Target, an mRNA interferase: MRTNTGEPTGTRMERINRGDVFWMGPDDSRGPTPSYSHPHVVVQDDVFNHSRITTVVVCALTSNLHRANEPGNVLLEVGEGNLPKQSVVVVSQISSVEKARLGERIGTLSDARVEQILAGLRFQQVSFFGR

Starting minibinder, 82 residues: RRRYRGWTQERVLAAAAELADRLHSTLRRKETGEGGEDPDDLDAEIERSLDEAIDLREDFVAAGGDPETFDLFFFPAMLERR

The site on the target had two hydrophobic patches, one around Val47, Phe48 and Ile53 and another around Val43, Val57, Ile94 and Leu121, with Arg52, Thr55 and Ser96 available as polar partners. The binder's three helices converged on the first patch, and helix 3 also covered the second. All structures and binding outcomes described here were computed by a prediction model, not measured. Mutations always refer to the binder, and each variant was built on the running best and compared with it.

The first variant, Leu50Phe, ranked far lower than the starting design. Leu50, in helix 2, had rested against target Phe48, and with phenylalanine there the binder could not be placed reliably. Binder Leu23, Phe74 and Met78 also gathered around Phe48, so there may have been little room for a rigid ring.

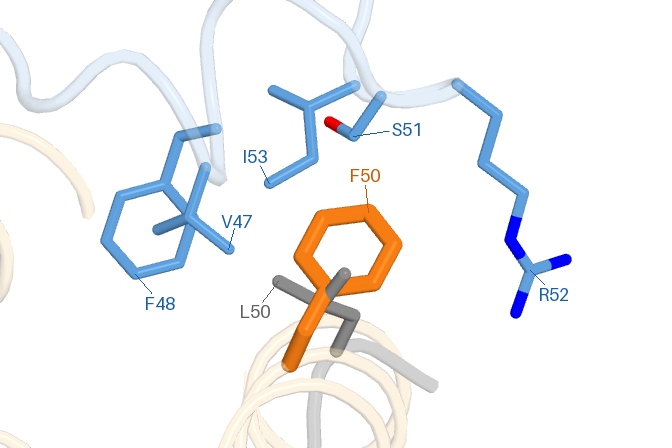
Leu50Phe with target Val47, Phe48, Ser51, Arg52 and Ile53, showing the old side chain in gray, the new one in orange and target residues in blue. Throughout, dashed lines are the polar contacts of just the one model drawn; only those that persist from model to model count as bonds in the text.

Asp51Leu was expected to reduce affinity. The aspartate in helix 2 had formed a salt bridge with target Arg52, whereas leucine only grazed that residue. A hydrocarbon side chain cannot balance arginine's positive charge, which probably accounted for the decline.

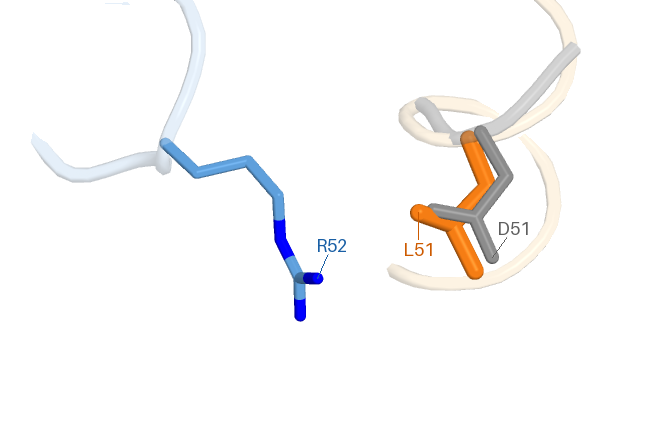
Asp51Leu beside target Arg52.

With Phe74Ala, the design ranked far lower. Phe74 had reached from helix 3 to target Phe48, and the alanine variant had no dependable binding mode. Cutting the ring back to a methyl group likely left a hole in the hydrophobic cluster.

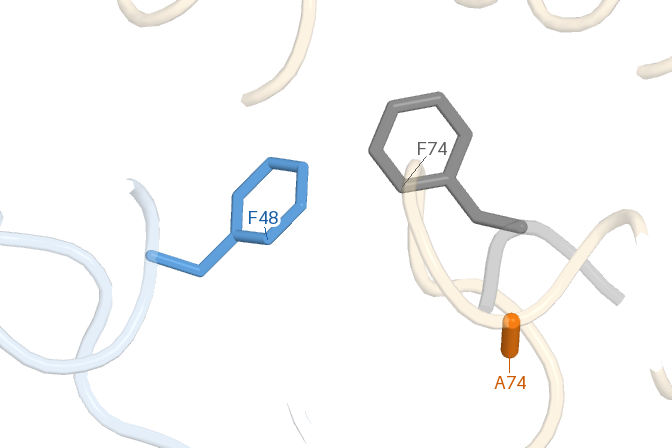
Phe74Ala and target Phe48, with the variant superimposed on the earlier design's pose.

Leu72His was expected to reduce affinity sharply. Leu72 in helix 3 had nestled against target Val57, Ile94 and Ser95, but the histidine variant gave no convincing complex. Histidine's ring nitrogens need hydrogen-bond partners when buried, and this largely nonpolar spot presumably offered too few.

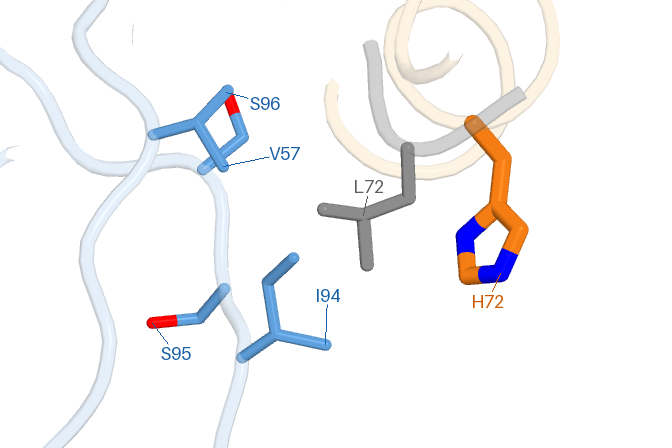
Leu72His among target Val57, Ile94, Ser95 and Ser96.

Together, Leu50His and Phe74Met ranked far lower. Both original residues had leaned on target Phe48. His50 still did, and also reached target Ser51 and Ile53, but Met74 hardly met the ring. Elsewhere, binder Phe75 picked up target Ile53 and binder Pro76 picked up Val57, while binder Ile54 lost Arg52. Poorer hydrophobic cover for Phe48 was a plausible cause, though the cost could not be divided between the mutations.

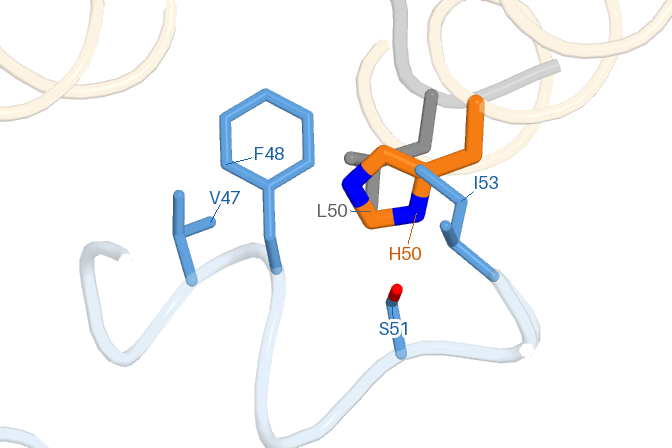
Leu50His with target Val47, Phe48, Ser51 and Ile53.

The next variant combined Glu68Asp and Leu79Val in helix 3, and it ranked lower. Glu68 had hydrogen-bonded to the backbone of target Ser96, which Asp68 scarcely reached. Val79 lay against target Leu118, where Leu79 had met Leu121. Each mutation kept the chemistry but shortened the side chain, suggesting that reach mattered at one or both positions.

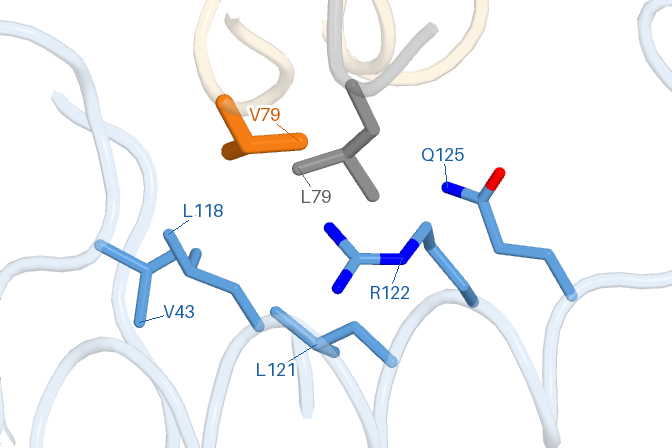
Leu79Val with target Val43, Leu118, Leu121, Arg122 and Gln125.

His24Gln with Phe75Met ranked higher, and both were carried forward in the running best. Position 24, in helix 1, had no lasting target contact before or after. In helix 3, Phe75 had touched target Val43, Gln44, Val57, Ile94 and Leu121, while Met75 kept Val57 and turned to Phe48 and Ile53. The binder moved on the target, and its Glu80 came against Arg122. Flexible methionine may have allowed that adjustment, but the contacts did not clearly explain the gain or show which mutation produced it.

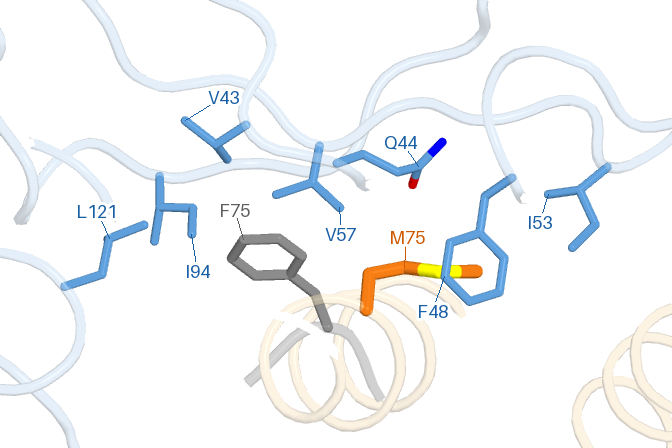
Phe75Met amid target Val43, Gln44, Phe48, Ile53, Val57, Ile94 and Leu121.

On that background, Phe74Glu plus Pro76Leu ranked far lower. In the running best, Phe74 had contacted target Phe48 and Pro76 had contacted target Phe128, but the variant's placement was too uncertain to interpret. Putting a carboxylate into a hydrophobic cluster was the likely problem, in keeping with Phe74Ala, although Leu76 could have contributed.

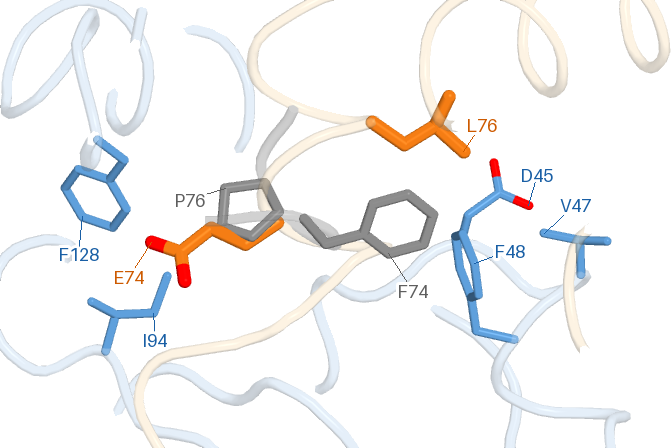
Phe74Glu and Pro76Leu overlaid on the earlier design's pose, with target Asp45, Val47, Phe48, Ile94 and Phe128.

Arg82Lys left the ranking essentially unchanged and was not kept. Neither residue engaged the target consistently from this loop position at the binder's C-terminus. The swap also preserved the positive charge, so the interface probably saw little difference.

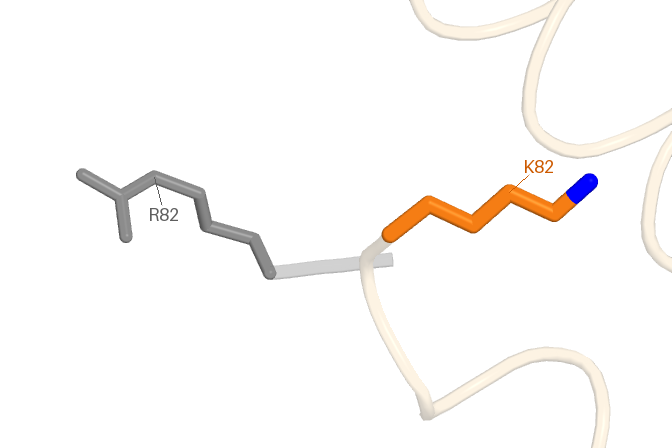
Arg82Lys, with the old binder superimposed on the new pose and no target residue near enough to draw.

Pairing Asp51Tyr with Glu68Thr was expected to reduce affinity greatly. Asp51 had supplied the salt bridge to target Arg52, and Glu68 the hydrogen bond to the target's Ser96 backbone. No reliable complex emerged after the exchange. Tyrosine is uncharged and threonine is short, so polar anchors on helices 2 and 3 may have failed together.

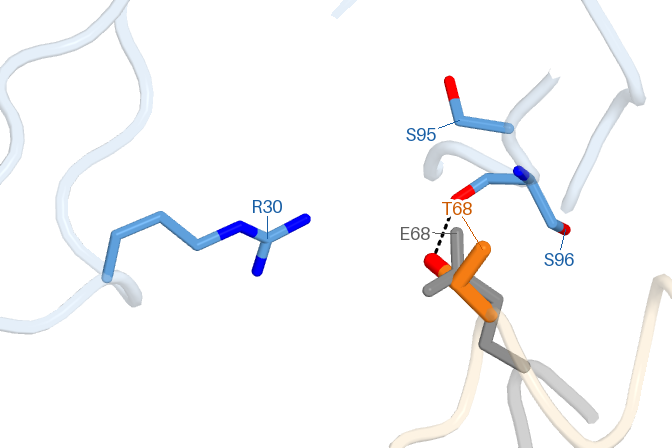
Glu68Thr near target Arg30, Ser95 and Ser96.

Leu50Tyr ranked far lower than the running best. Tyrosine kept leucine's contact with target Phe48, added Val47 and hydrogen-bonded to Asp45. The binder also shifted, bringing its Ala53 to target Phe48, its Arg57 to Ile53 and its Asp55 into a salt bridge with Arg52. In exchange, binder Leu23 and Met78 left Phe48, and binder Leu27 left Val47. The larger ring apparently pried apart packing that was worth more than the new interactions.

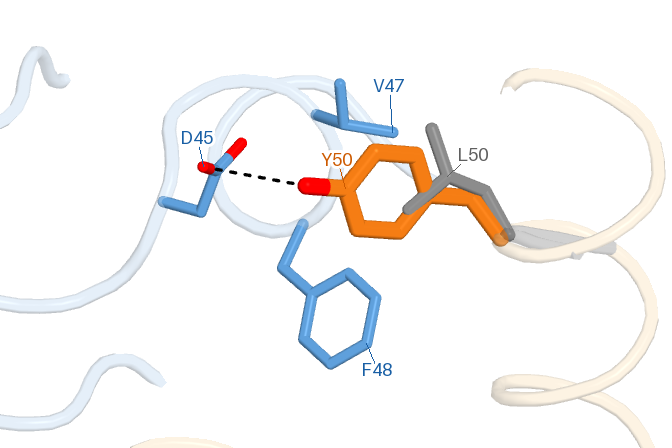
Leu50Tyr with target Asp45, Val47 and Phe48, the old binder overlaid on the new pose.

A variant carrying Ile54Leu and Glu68Gln ranked lower. Leu54 in helix 2 met target Ile53 as isoleucine had. Gln68 retained the hydrogen bond to the target's Ser96 backbone and lay against Ser95 and Ser96. These contacts did not account for the drop, leaving altered branching at 54 or lost charge at 68 as possibilities.

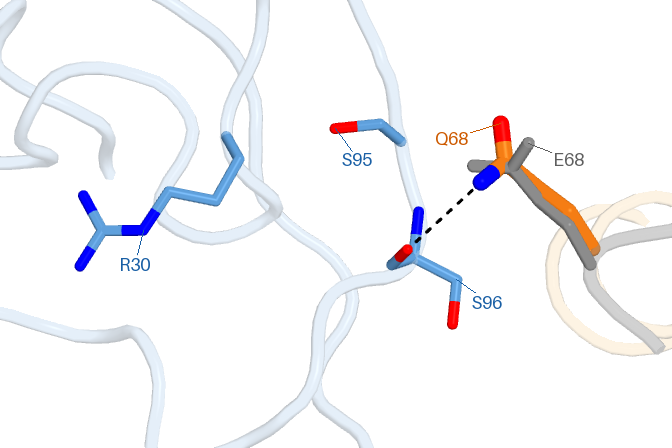
Glu68Gln alongside target Arg30, Ser95 and Ser96.

Thr69Tyr and Asp71His, both in helix 3, were together expected to reduce affinity severely. Thr69 had made no regular contact, but Asp71 had hydrogen-bonded to target Thr55 and Ser96. The variant found no well-defined position on the target. Losing a compact hydrogen-bond acceptor at 71 seemed the simplest explanation, though the added bulk at 69 was not tested separately.

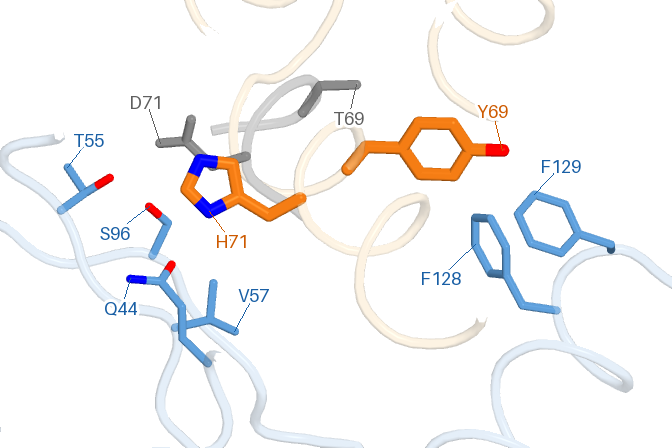
Thr69Tyr and Asp71His with target Gln44, Thr55, Val57, Ser96, Phe128 and Phe129.

The charge reversal Glu68Lys ranked lower. Lysine only brushed target Ser96, without glutamate's hydrogen bond to the backbone. The binder also moved, separating its Glu80 from target Arg122. Lysine's charged amine cannot accept a hydrogen bond, and nearby target Arg30 may have made a positive charge less welcome.

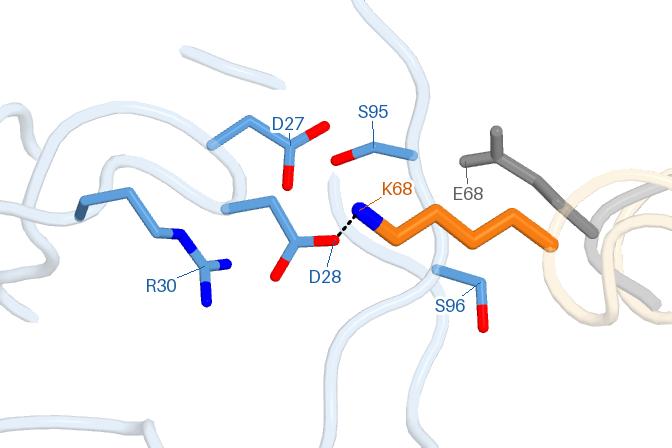
Glu68Lys with target Asp27, Asp28, Arg30, Ser95 and Ser96.

Ala53Arg was expected to enhance affinity and became part of the running best. Alanine at this helix 2 position had no persistent partner, whereas arginine lay against target Phe48 and Ile53. As the binder settled differently, its Met75 reached target Val43 and its Leu79 reached Arg122. Arginine's long stem and flat head can both cover nonpolar surface, so the benefit probably came from extending the packing around Phe48.

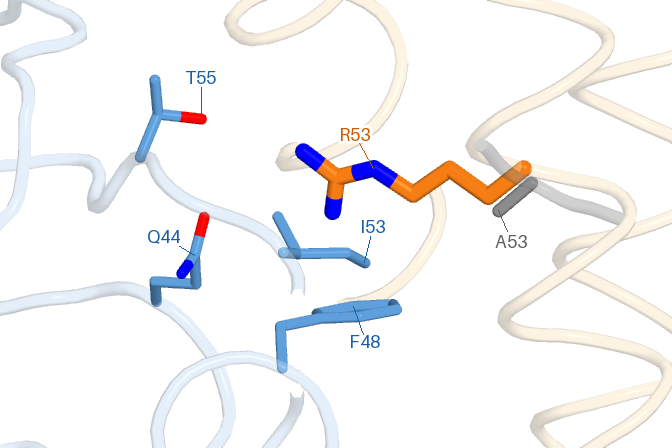
Ala53Arg beside target Gln44, Phe48, Ile53 and Thr55.

At the same position, Arg53Met ranked lower, so arginine stayed. Methionine still touched target Phe48 and Ile53, and the losses appeared in helix 3. Binder Glu68 no longer rested against target Ser96, while target Arg122 lost both its contact with Leu79 and its salt bridge with Glu80. Arginine may therefore have helped set the angle of the whole binder in a way that a purely hydrophobic chain did not.

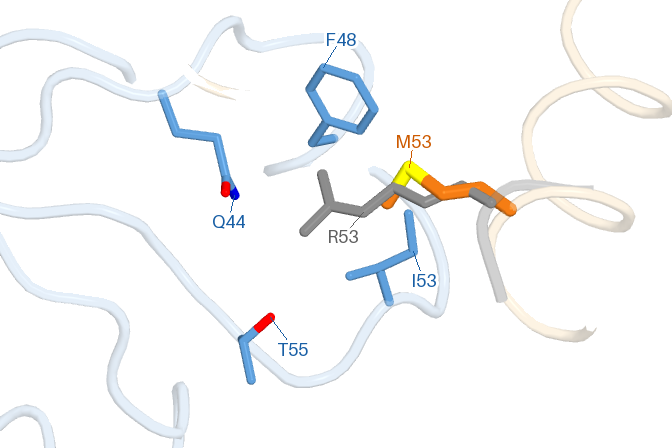
Arg53Met with target Gln44, Phe48, Ile53 and Thr55.

Introducing Leu50Lys and Arg81Trp was expected to reduce affinity. Leu50 had contacted target Phe48 and Ser51. Arg81, at the end of helix 3, had formed a salt bridge with target Asp45 while sitting near the like-charged Arg18. Neither replacement held a stable contact, and the binder adopted another orientation. The cost of burying lysine near Phe48 may have driven this, but the lost salt bridge could also have mattered.

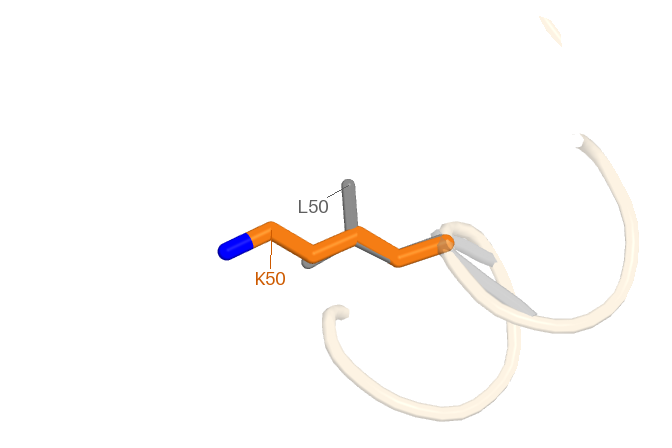
Leu50Lys, with the old binder aligned to the new pose and no target residue within drawing distance.

Met75Phe with Pro76Phe ranked higher and became the running best. Met75 had been touching target Val43 and Val57, and the restored phenylalanine added Gln44, Ile94 and Leu121. Pro76 had met target Gln125 and Phe129, whereas Phe76 lay against Ile94, Leu121 and Gln125. Binder Arg81 lost its salt bridge to target Asp45. The adjacent rings likely filled the hydrophobic patch more completely, and removing proline may have steadied helix 3, but neither mutation was tested alone.

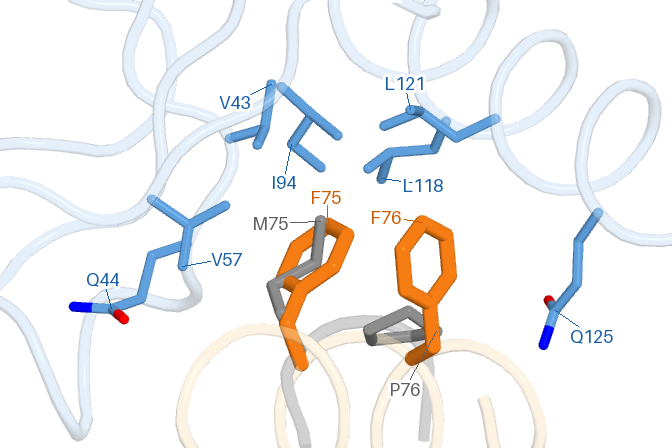
Met75Phe and Pro76Phe with target Val43, Gln44, Val57, Ile94, Leu118, Leu121 and Gln125.

That variant was the best overall and ranked far higher than the start. It carried His24Gln, Ala53Arg and Pro76Phe, with position 75 back at its original phenylalanine.

Final sequence: RRRYRGWTQERVLAAAAELADRLQSTLRRKETGEGGEDPDDLDAEIERSLDERIDLREDFVAAGGDPETFDLFFFFAMLERR

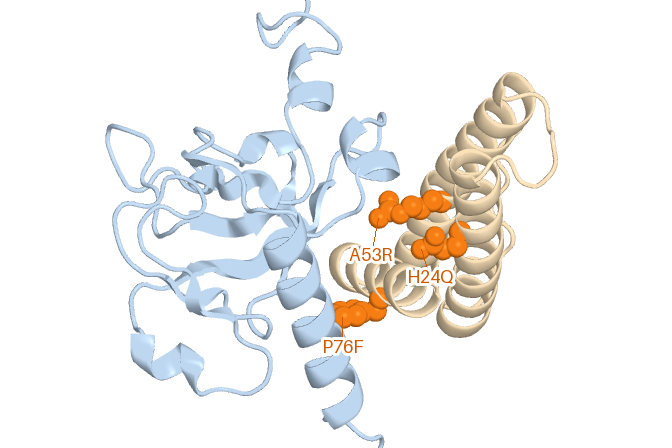
The whole final complex, with the target in pale blue, the binder in pale orange and the side chains that differ from the start as orange spheres.

Taken together, the predictions favored a binder that enclosed target Phe48 closely, using leucine at 50, phenylalanine at 74 and arginine at 53, alongside Leu23 and Met78. Over the target's Val57, Ile94 and Leu121 patch, they favored large hydrophobic residues on helix 3, namely Leu72, Phe75, Phe76 and Leu79. The evidence at 75, 76 and 79 came only from paired mutations, and methionine at 75 also appeared in an improved variant. The preferred polar anchors were acidic: binder Asp51 for target Arg52, Glu68 for the Ser96 backbone and, less directly tested, Asp71 for Thr55 and Ser96.

The predictions argued against aromatic rings at binder position 50, and probably a charge there too. They also disfavored removing the ring at 74, placing histidine at 72 and replacing the acidic anchors. New contacts at a mutated position were not enough to raise a design's rank when the surrounding packing on target Phe48 was lost.